The binder covers a mostly hydrophobic surface of a bacterial phosphoserine aminotransferase, where the edge of a β-strand lies beside helices and loops.

Target sequence: MNSAYLHITMNKTIEGSRYTTIPEVDSTPLVADLTSEILSRKLDLQRFSMLYAGAQKNLGPAGVTVAIIRENWLEKASKKIPEIMRYETFAKNKSLYNTPPVHTIYLMNLVLKWVVKQGGVEQLEHQNSEKSGLIYDVIDASGGFYQGIIEVNDRSHMNITWRMANEGIERQFIEESEANGFEGLARYRSVGGLRASAYNAVSYEACQALADFMIDFARRNG

Starting minibinder, 63 residues: EFFDFVELIELFKAFFGDDKKDVEVEEEDDEIVVRPKSGDIHFTLRIIEDEDGNIFIFIFYRN

This is the structural model for those sequences.
Amino acid sequence: MNSAYLHITMNKTIEGSRYTTIPEVDSTPLVADLTSEILSRKLDLQRFSMLYAGAQKNLGPAGVTVAIIRENWLEKASKKIPEIMRYETFAKNKSLYNTPPVHTIYLMNLVLKWVVKQGGVEQLEHQNSEKSGLIYDVIDASGGFYQGIIEVNDRSHMNITWRMANEGIERQFIEESEANGFEGLARYRSVGGLRASAYNAVSYEACQALADFMIDFARRNG
Amino acid sequence: EFFDFVELIELFKAFFGDDKKDVEVEEEDDEIVVRPKSGDIHFTLRIIEDEDGNIFIFIFYRN
């Protein structure tokens, strides 16, 4: 039976969770979407048959997709790759263009130079743990005023999610946060609650400012 | 016309972290092959643009 691969999303932006331990699979090929965490932590490439990511969160501009594919799996599974990604993207007529889109590649290269200047993925992983830790520490020390959604061991370092006692206080939090210059903390309406997105380029100071706001909000309303 | 492929090699270094500190780059036919100086892993990189201007960077690696 040689029909399937296991597809996982390594970091789930809506829930605020990630795979800390890669699933144990026998001989089943493992395919991973890394769009919301690429370059945010080290990953063992040999555990995967394919990894892919849109660039817009941590890697560069929208309109770029990176795919990392094990060659021996490509030889065996070439028919399956279109199902994993949009098939129109596997045009056979070009590996390299004569006139590549210079501006898009240039912007991606600026992001990559910035990553190297930071000390690479290892340093970013350390920084991302510290940044998300600022916010998780506030949630965990709040005596239940902020309610973490995800089990501690599964918490994302890119997307931090929490709830509060009711929609009223959550709405008040969102309104005050916007008045204080924080944007995009409301989660998708069908899910509710709060989400902070602290992708690679979000500064430690920005995360500290949010943590300080959360402490003050809890003090004033708790 | 390209911005330097050296910067794309820095992508490989950044993506792999401290495991791939140095790499060699070779141009073979219509692909770029990137190898770590002290390892068995070999990469080839291909860049494709579709008719809508979407860019796909494929990195193929060997056992």

All structures and binding effects described here are computed predictions, not experimental observations.

At the outset, the binder's fourth strand pairs with the target backbone from G63 to E71, while its helix rests on the neighboring surface. Each variant is made from the parent, the best design so far, and compared with it.

## Variant 1: E1D + I57E

E1D + I57E is flagged for a predicted loss of affinity and is dropped. The parent's I57, in the fourth strand, nestles against target V64, V66 and M108, while its E1 has no stable contact. The variant cannot be placed reliably. A charge in that nonpolar patch is the likelier cause, although the replacements are not separated.

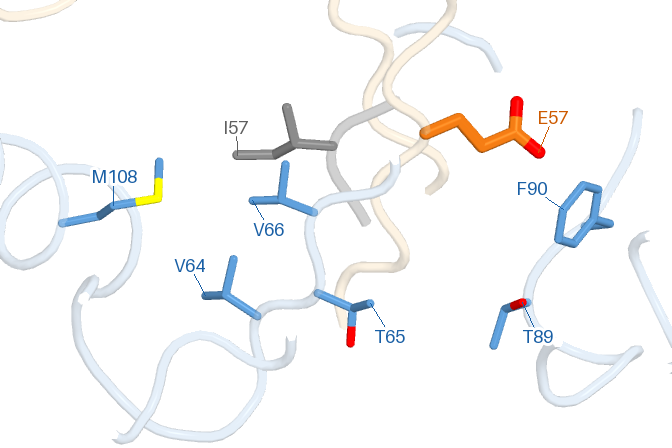
I57E overlaid on the parent's pose, with the old side chain gray, the new one orange and target residues, including V64, V66 and M108, blue. The close-ups each come from a single predicted structure, whose polar contacts are dashed; only those that persist from model to model count as bonds in the text.

## Variant 2: E49A

Given E49A, the model expects essentially unaltered binding, and the parent stays. Alanine gives up the third strand's contact with target P101. The binder shifts, bringing its L8 against target M108 and its F12 against target V66, which may compensate.

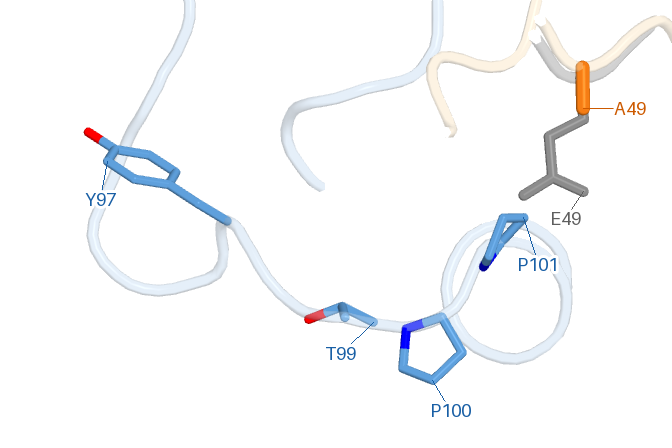
E49A with target Y97, T99, P100 and P101.

## Variant 3: E31H

Consider E31H: it is predicted to help binding and is carried forward. Neither glutamate nor histidine at this loop position holds a contact with the target, so the contacts do not explain the gain.

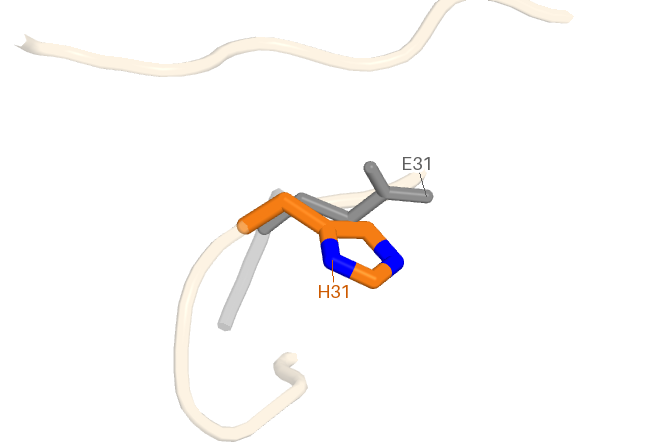
E31H, with no target residue near enough to draw.

## Variant 4: G53M + I55K

In this model, G53M + I55K appears to weaken binding, and the pair is discarded. Both sit in the fourth strand. The parent's G53 has no lasting contact, but its I55 forms backbone hydrogen bonds with target G63 and T65 and lies against V64, P101 and I105. No dependable pose emerges for the variant. Lysine probably suits these nonpolar neighbors poorly, though methionine may contribute.

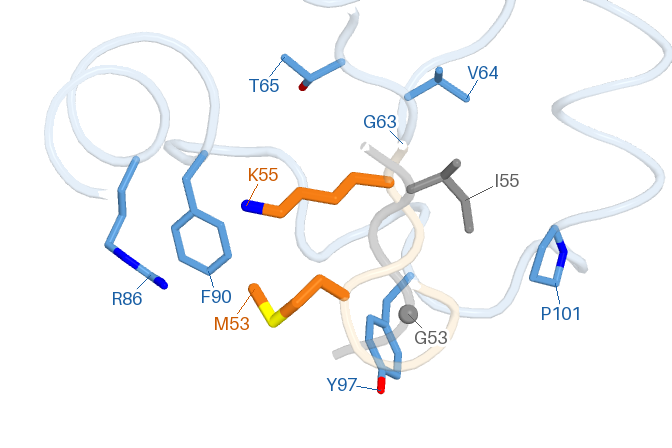
G53M + I55K overlaid on the parent's pose, with target G63, V64, T65 and P101.

## Variant 5: I57R

I57R is flagged for a large predicted loss of affinity and is not kept. Where isoleucine fits against target V64, V66 and M108, arginine leaves the binder without a convincing placement. Variants with either charge here have now fared poorly, suggesting a need for a nonpolar side chain.

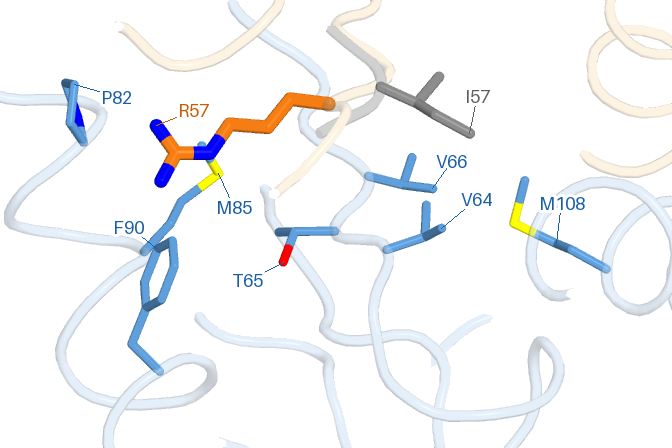
I57R with target V64, T65, V66 and M108.

## Variant 6: E49L + F56L

Given E49L + F56L, the model expects diminished binding, so the parent stands. Binder E49 only grazes target P101, whereas F56, in the fourth strand, covers target T65 and M85. The variant's pose is uncertain. Losing the broad aromatic ring may be the cost, but neither leucine is tested alone.

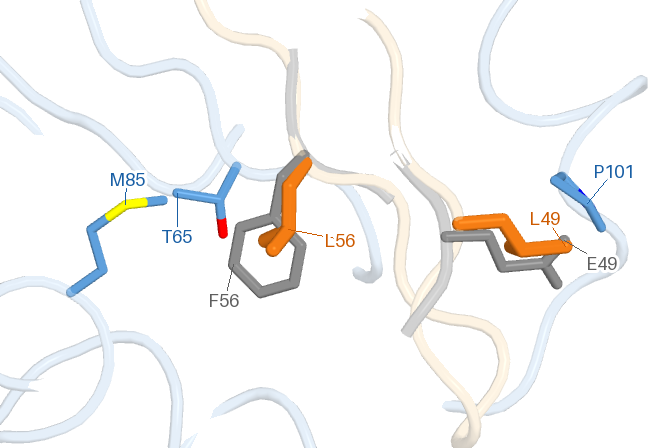
E49L + F56L with target T65, M85 and P101.

## Variant 7: F15L

Take F15L: it makes little predicted difference to binding, and the parent is retained. This helix position meets target L34, I38 and L39 in the starting design but has no persistent contact in either the current parent or the variant, which may explain the tolerance.

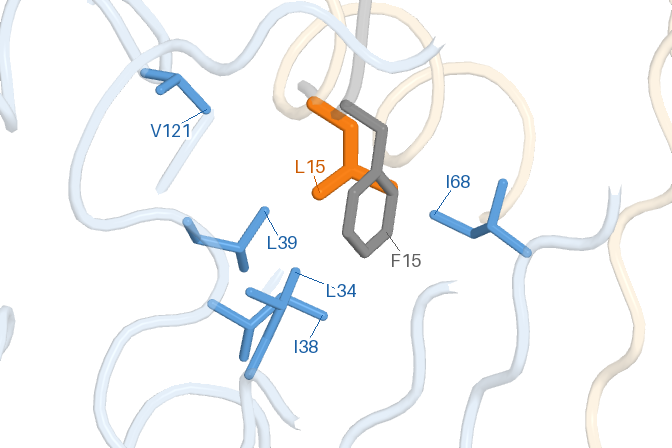
F15L with target L34, I38 and L39.

## Variant 8: F3P + I57N

In this model, F3P + I57N leaves the binder much worse at binding and is dropped. The parent's F3 is not steadily engaged, while its I57 lies on target V64, V66 and M108. The variant has no reliable pose. Polar asparagine plausibly mismatches that patch as the charged residues do, and proline may also disturb the helix.

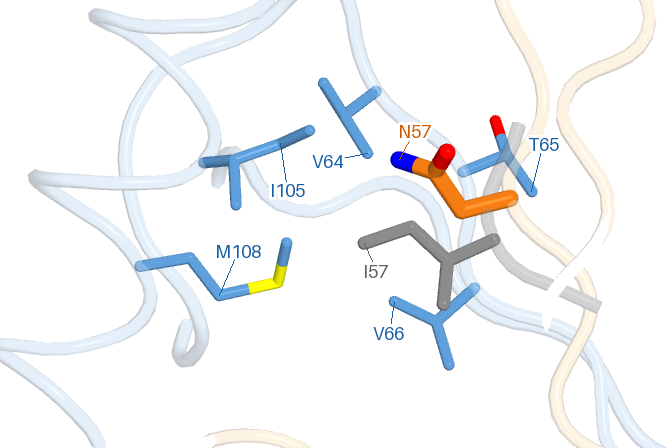
I57N with target V64, V66, I105 and M108.

## Variant 9: I47L + F60I

I47L + F60I registers as roughly neutral for predicted affinity and is not adopted. In the third strand, L47 firms up a marginal contact with target I105. In the fourth, I60 keeps target E71 and L74 but loses I69. The pose shifts, and binder N63 gains a hydrogen bond to target Q46. These gains and losses may cancel.

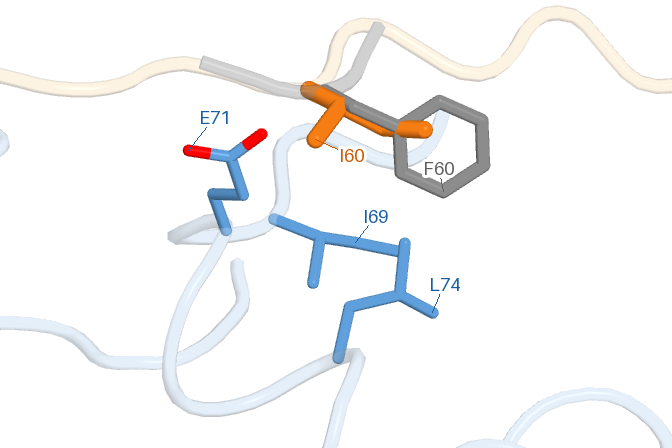
F60I with target I69, E71 and L74.

## Variant 10: H42R + Y61F

Given H42R + Y61F, the model expects improved binding, and both pass into the parent. Binder R42, in the third strand, forms a salt bridge with target E71 where histidine had no stable partner. Binder F61 lacks tyrosine's hydrogen bonds to target R70 and the backbone of L45 and F48, but preserves strand pairing and packing against I68, I69 and R70. As the pose adjusts, both F61 and binder F43 settle against target L45. The charge pair, the added nonpolar packing or both could be responsible.

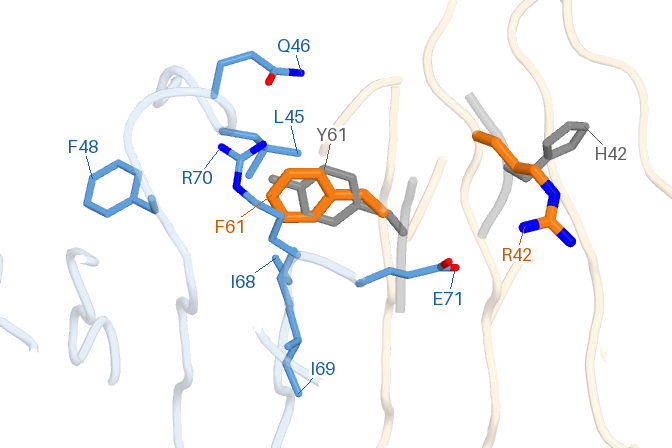
H42R + Y61F with target L45, F48, I68, R70 and E71.

## Variant 11: A14L

Consider A14L: predicted binding hardly changes, and the parent stays. This helix position loses target V115, and binder E49 leaves target P101. In the shifted pose, binder F5, L8 and L11 reach target P100, L112 and V116, respectively, apparently an even trade.

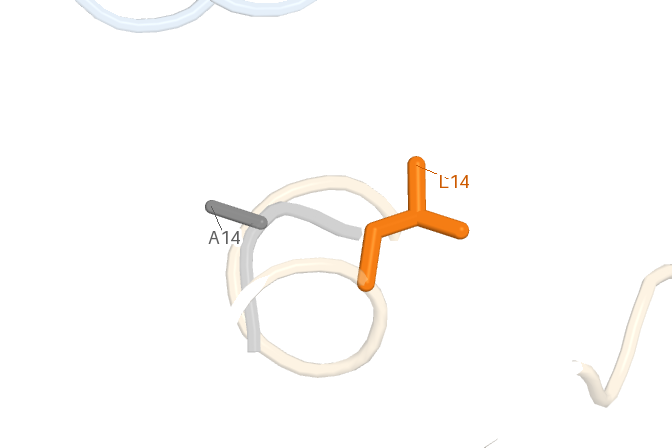
A14L with the old binder laid onto the new pose and no target residue near enough to draw.

## Variant 12: I59S

In this model, I59S appears to weaken binding greatly and is discarded. Binder I59 rests on target I68 and forms backbone hydrogen bonds with A67 and I69. Serine, in a shifted pose, merely brushes target I69. The loss of backbone bonds after a side-chain change suggests that hydrophobic packing holds the strands together.

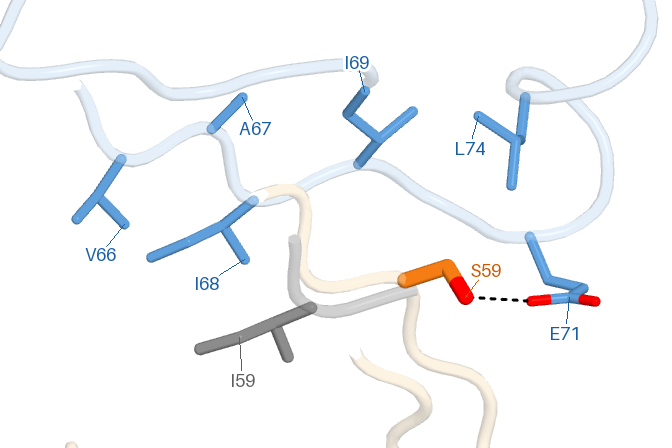
I59S with target A67, I68 and I69.

## Variant 13: R62N

R62N is flagged for a predicted affinity loss and is dropped. Both side chains touch target E71 from the end of the fourth strand, although the binder moves and its F2 gains target V102. The contacts offer no clear explanation; removing a positive charge beside the glutamate may matter.

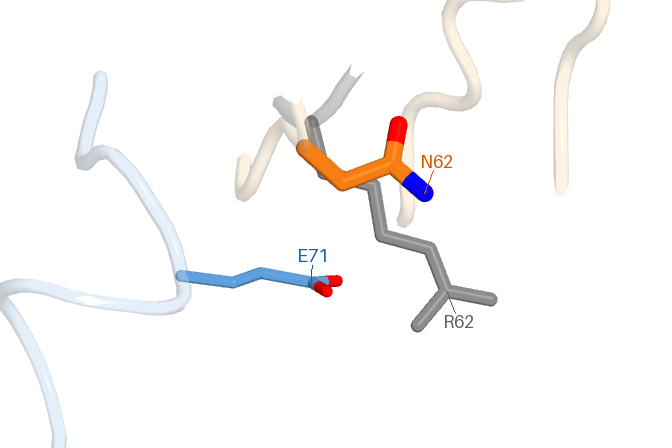
R62N with target E71.

## Variant 14: F61L

Given F61L, the model expects sharply diminished binding, so phenylalanine stays. Leucine retains the backbone pairing and target I68 but no longer packs against L45, I69 or R70. The binder shifts, its R42 and R62 lose target E71, and its F43 loses target L45. The ring seems to seat this whole end of the interface.

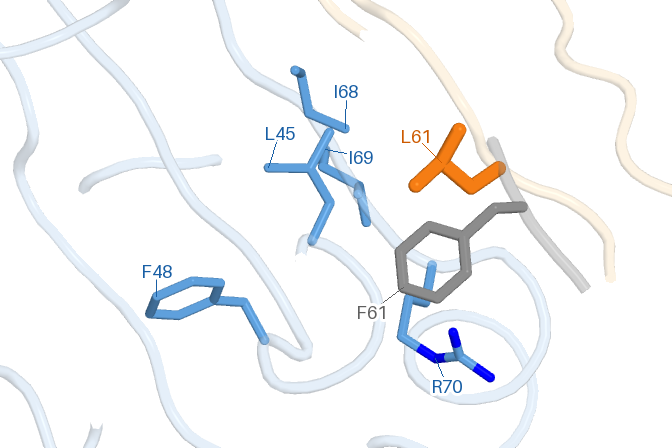
F61L with target L45, I68, I69 and R70.

## Variant 15: A14L + I41Q

Take A14L + I41Q: the pair is predicted to hurt binding and is not kept. Binder L14 extends from target V115 to G120 and V121, and binder E7 gains a salt bridge with target K113. Binder loop position 41 only skims target Q46, before and after. Since A14L alone is neutral in this parent, suspicion falls on I41Q or the combination, though the contacts do not show why.

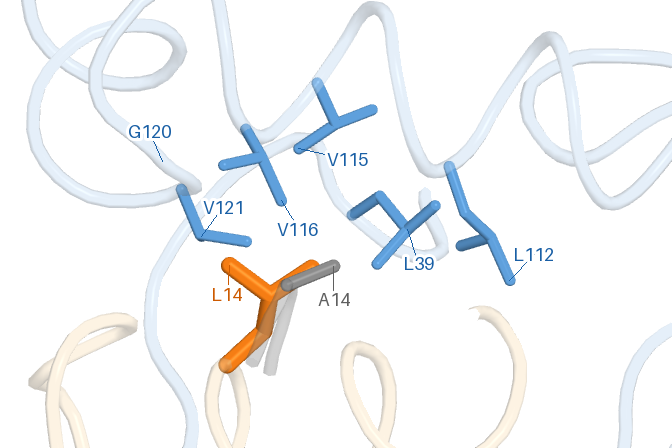
A14L with target V115, G120 and V121.

## Variant 16: E10Q + F15L

In this model, E10Q + F15L appears to strengthen binding, and both helix replacements are carried forward. Binder Q10 settles on target L112, which glutamate only grazes, while binder L15 keeps target I38 and L39 but releases I68. The pose shifts, with binder F2 gaining target P101 and binder I57 losing target V64. A neutral amide may be easier to lay against leucine than a carboxylate, but F15L's earlier neutral result comes from another parent, so credit remains open.

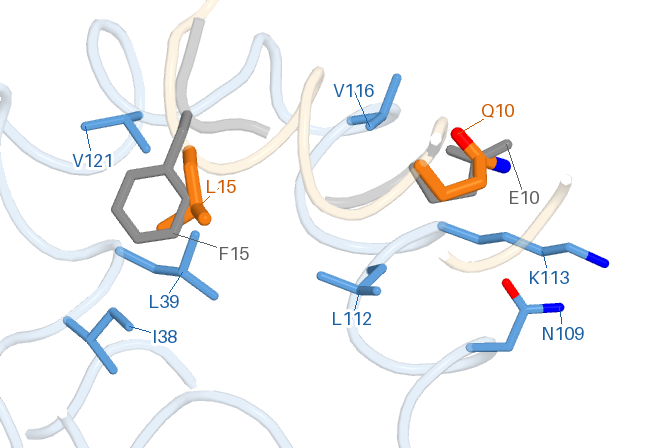
E10Q + F15L with target I38, L39 and L112.

## Variant 17: E7V + F58Y

E7V + F58Y is flagged for a predicted affinity gain and becomes the parent. On the helix, V7 keeps target I105 and N109 and adds M108, which binder L11 now also reaches. In the fourth strand, Y58 covers target A67, I69 and M85 just as phenylalanine does. Binder F2 and I57 lose target P101 and V66, respectively. Better nonpolar coverage of target M108 is a plausible reason, although neither replacement is isolated.

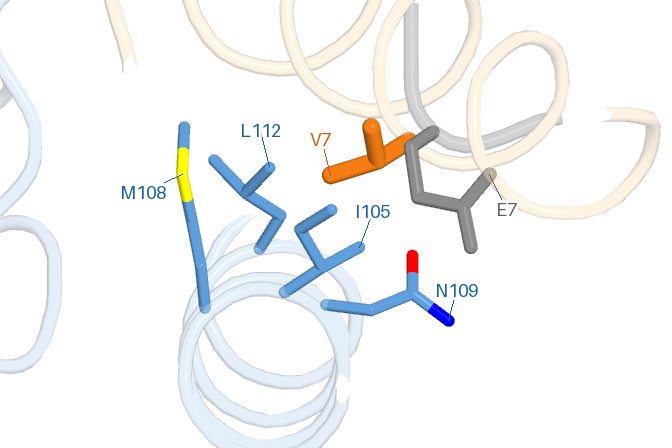
E7V with target I105, M108, N109 and L112.

## Variant 18: L11Y + F61Y

Given L11Y + F61Y, the model expects greatly diminished binding, and the parent stands. On the helix, Y11 keeps target V66 and L112 but trades M108 for L59. Binder L15 loses target I38 and binder D18 leaves target E122, although binder I57 regains target V66. Binder Y61 recovers its hydrogen bonds to target L45, F48 and R70. Earlier parents accommodate Y61, so the bulkier, more polar Y11 is the likelier cause, without proof.

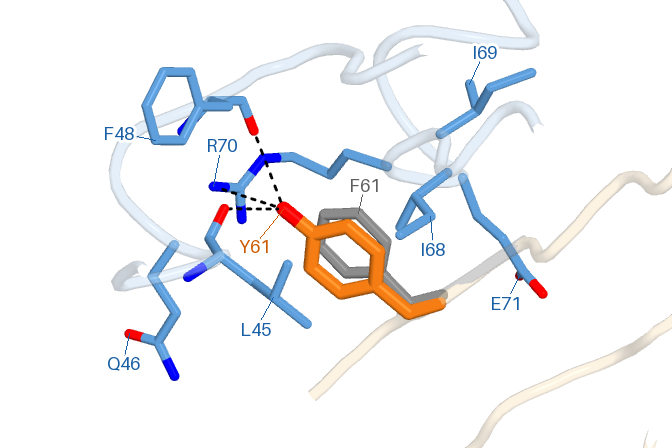
F61Y with target L45, F48 and R70.

## The resulting design

Variant 17 is the best overall and is predicted to bind far better than the start. It carries E7V + E10Q + F15L + E31H + H42R + F58Y + Y61F, and its interface is modelled with confidence.

Final sequence: EFFDFVVLIQLFKALFGDDKKDVEVEEEDDHIVVRPKSGDIRFTLRIIEDEDGNIFIYIFFRN

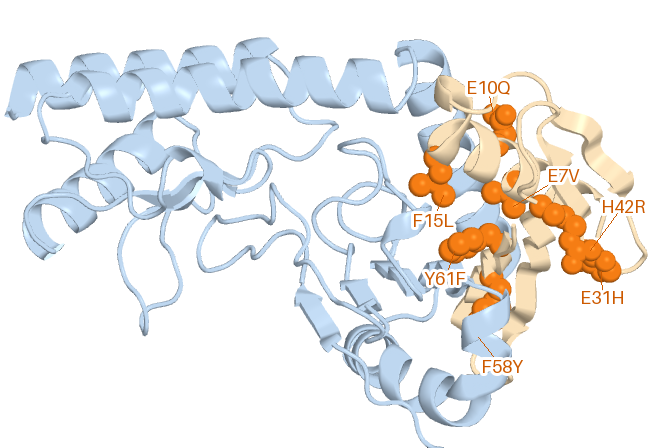
The final complex, with the target pale blue, the binder pale orange and side chains that differ from the start as orange spheres.

The predictions favor a binder strand that pairs with target G63 through E71 and supports that pairing with hydrophobic side chains. The clearest preferences are isoleucine at binder positions 57 and 59, against target M108 and I68, and an aromatic ring at binder position 61, near target L45. Paired replacements suggest keeping binder I55 and F56 too, while position 58 accepts phenylalanine or tyrosine.

Around this core, the favored designs put arginines at binder positions 42 and 62, beside target E71, and present uncharged V7, Q10, L11 and L15 on the helix to target M108, L112, I38 and L39. The predictions argue against charged or polar side chains at binder positions 55, 57 and 59, against leucine at 61 and, less certainly, against tyrosine at 11.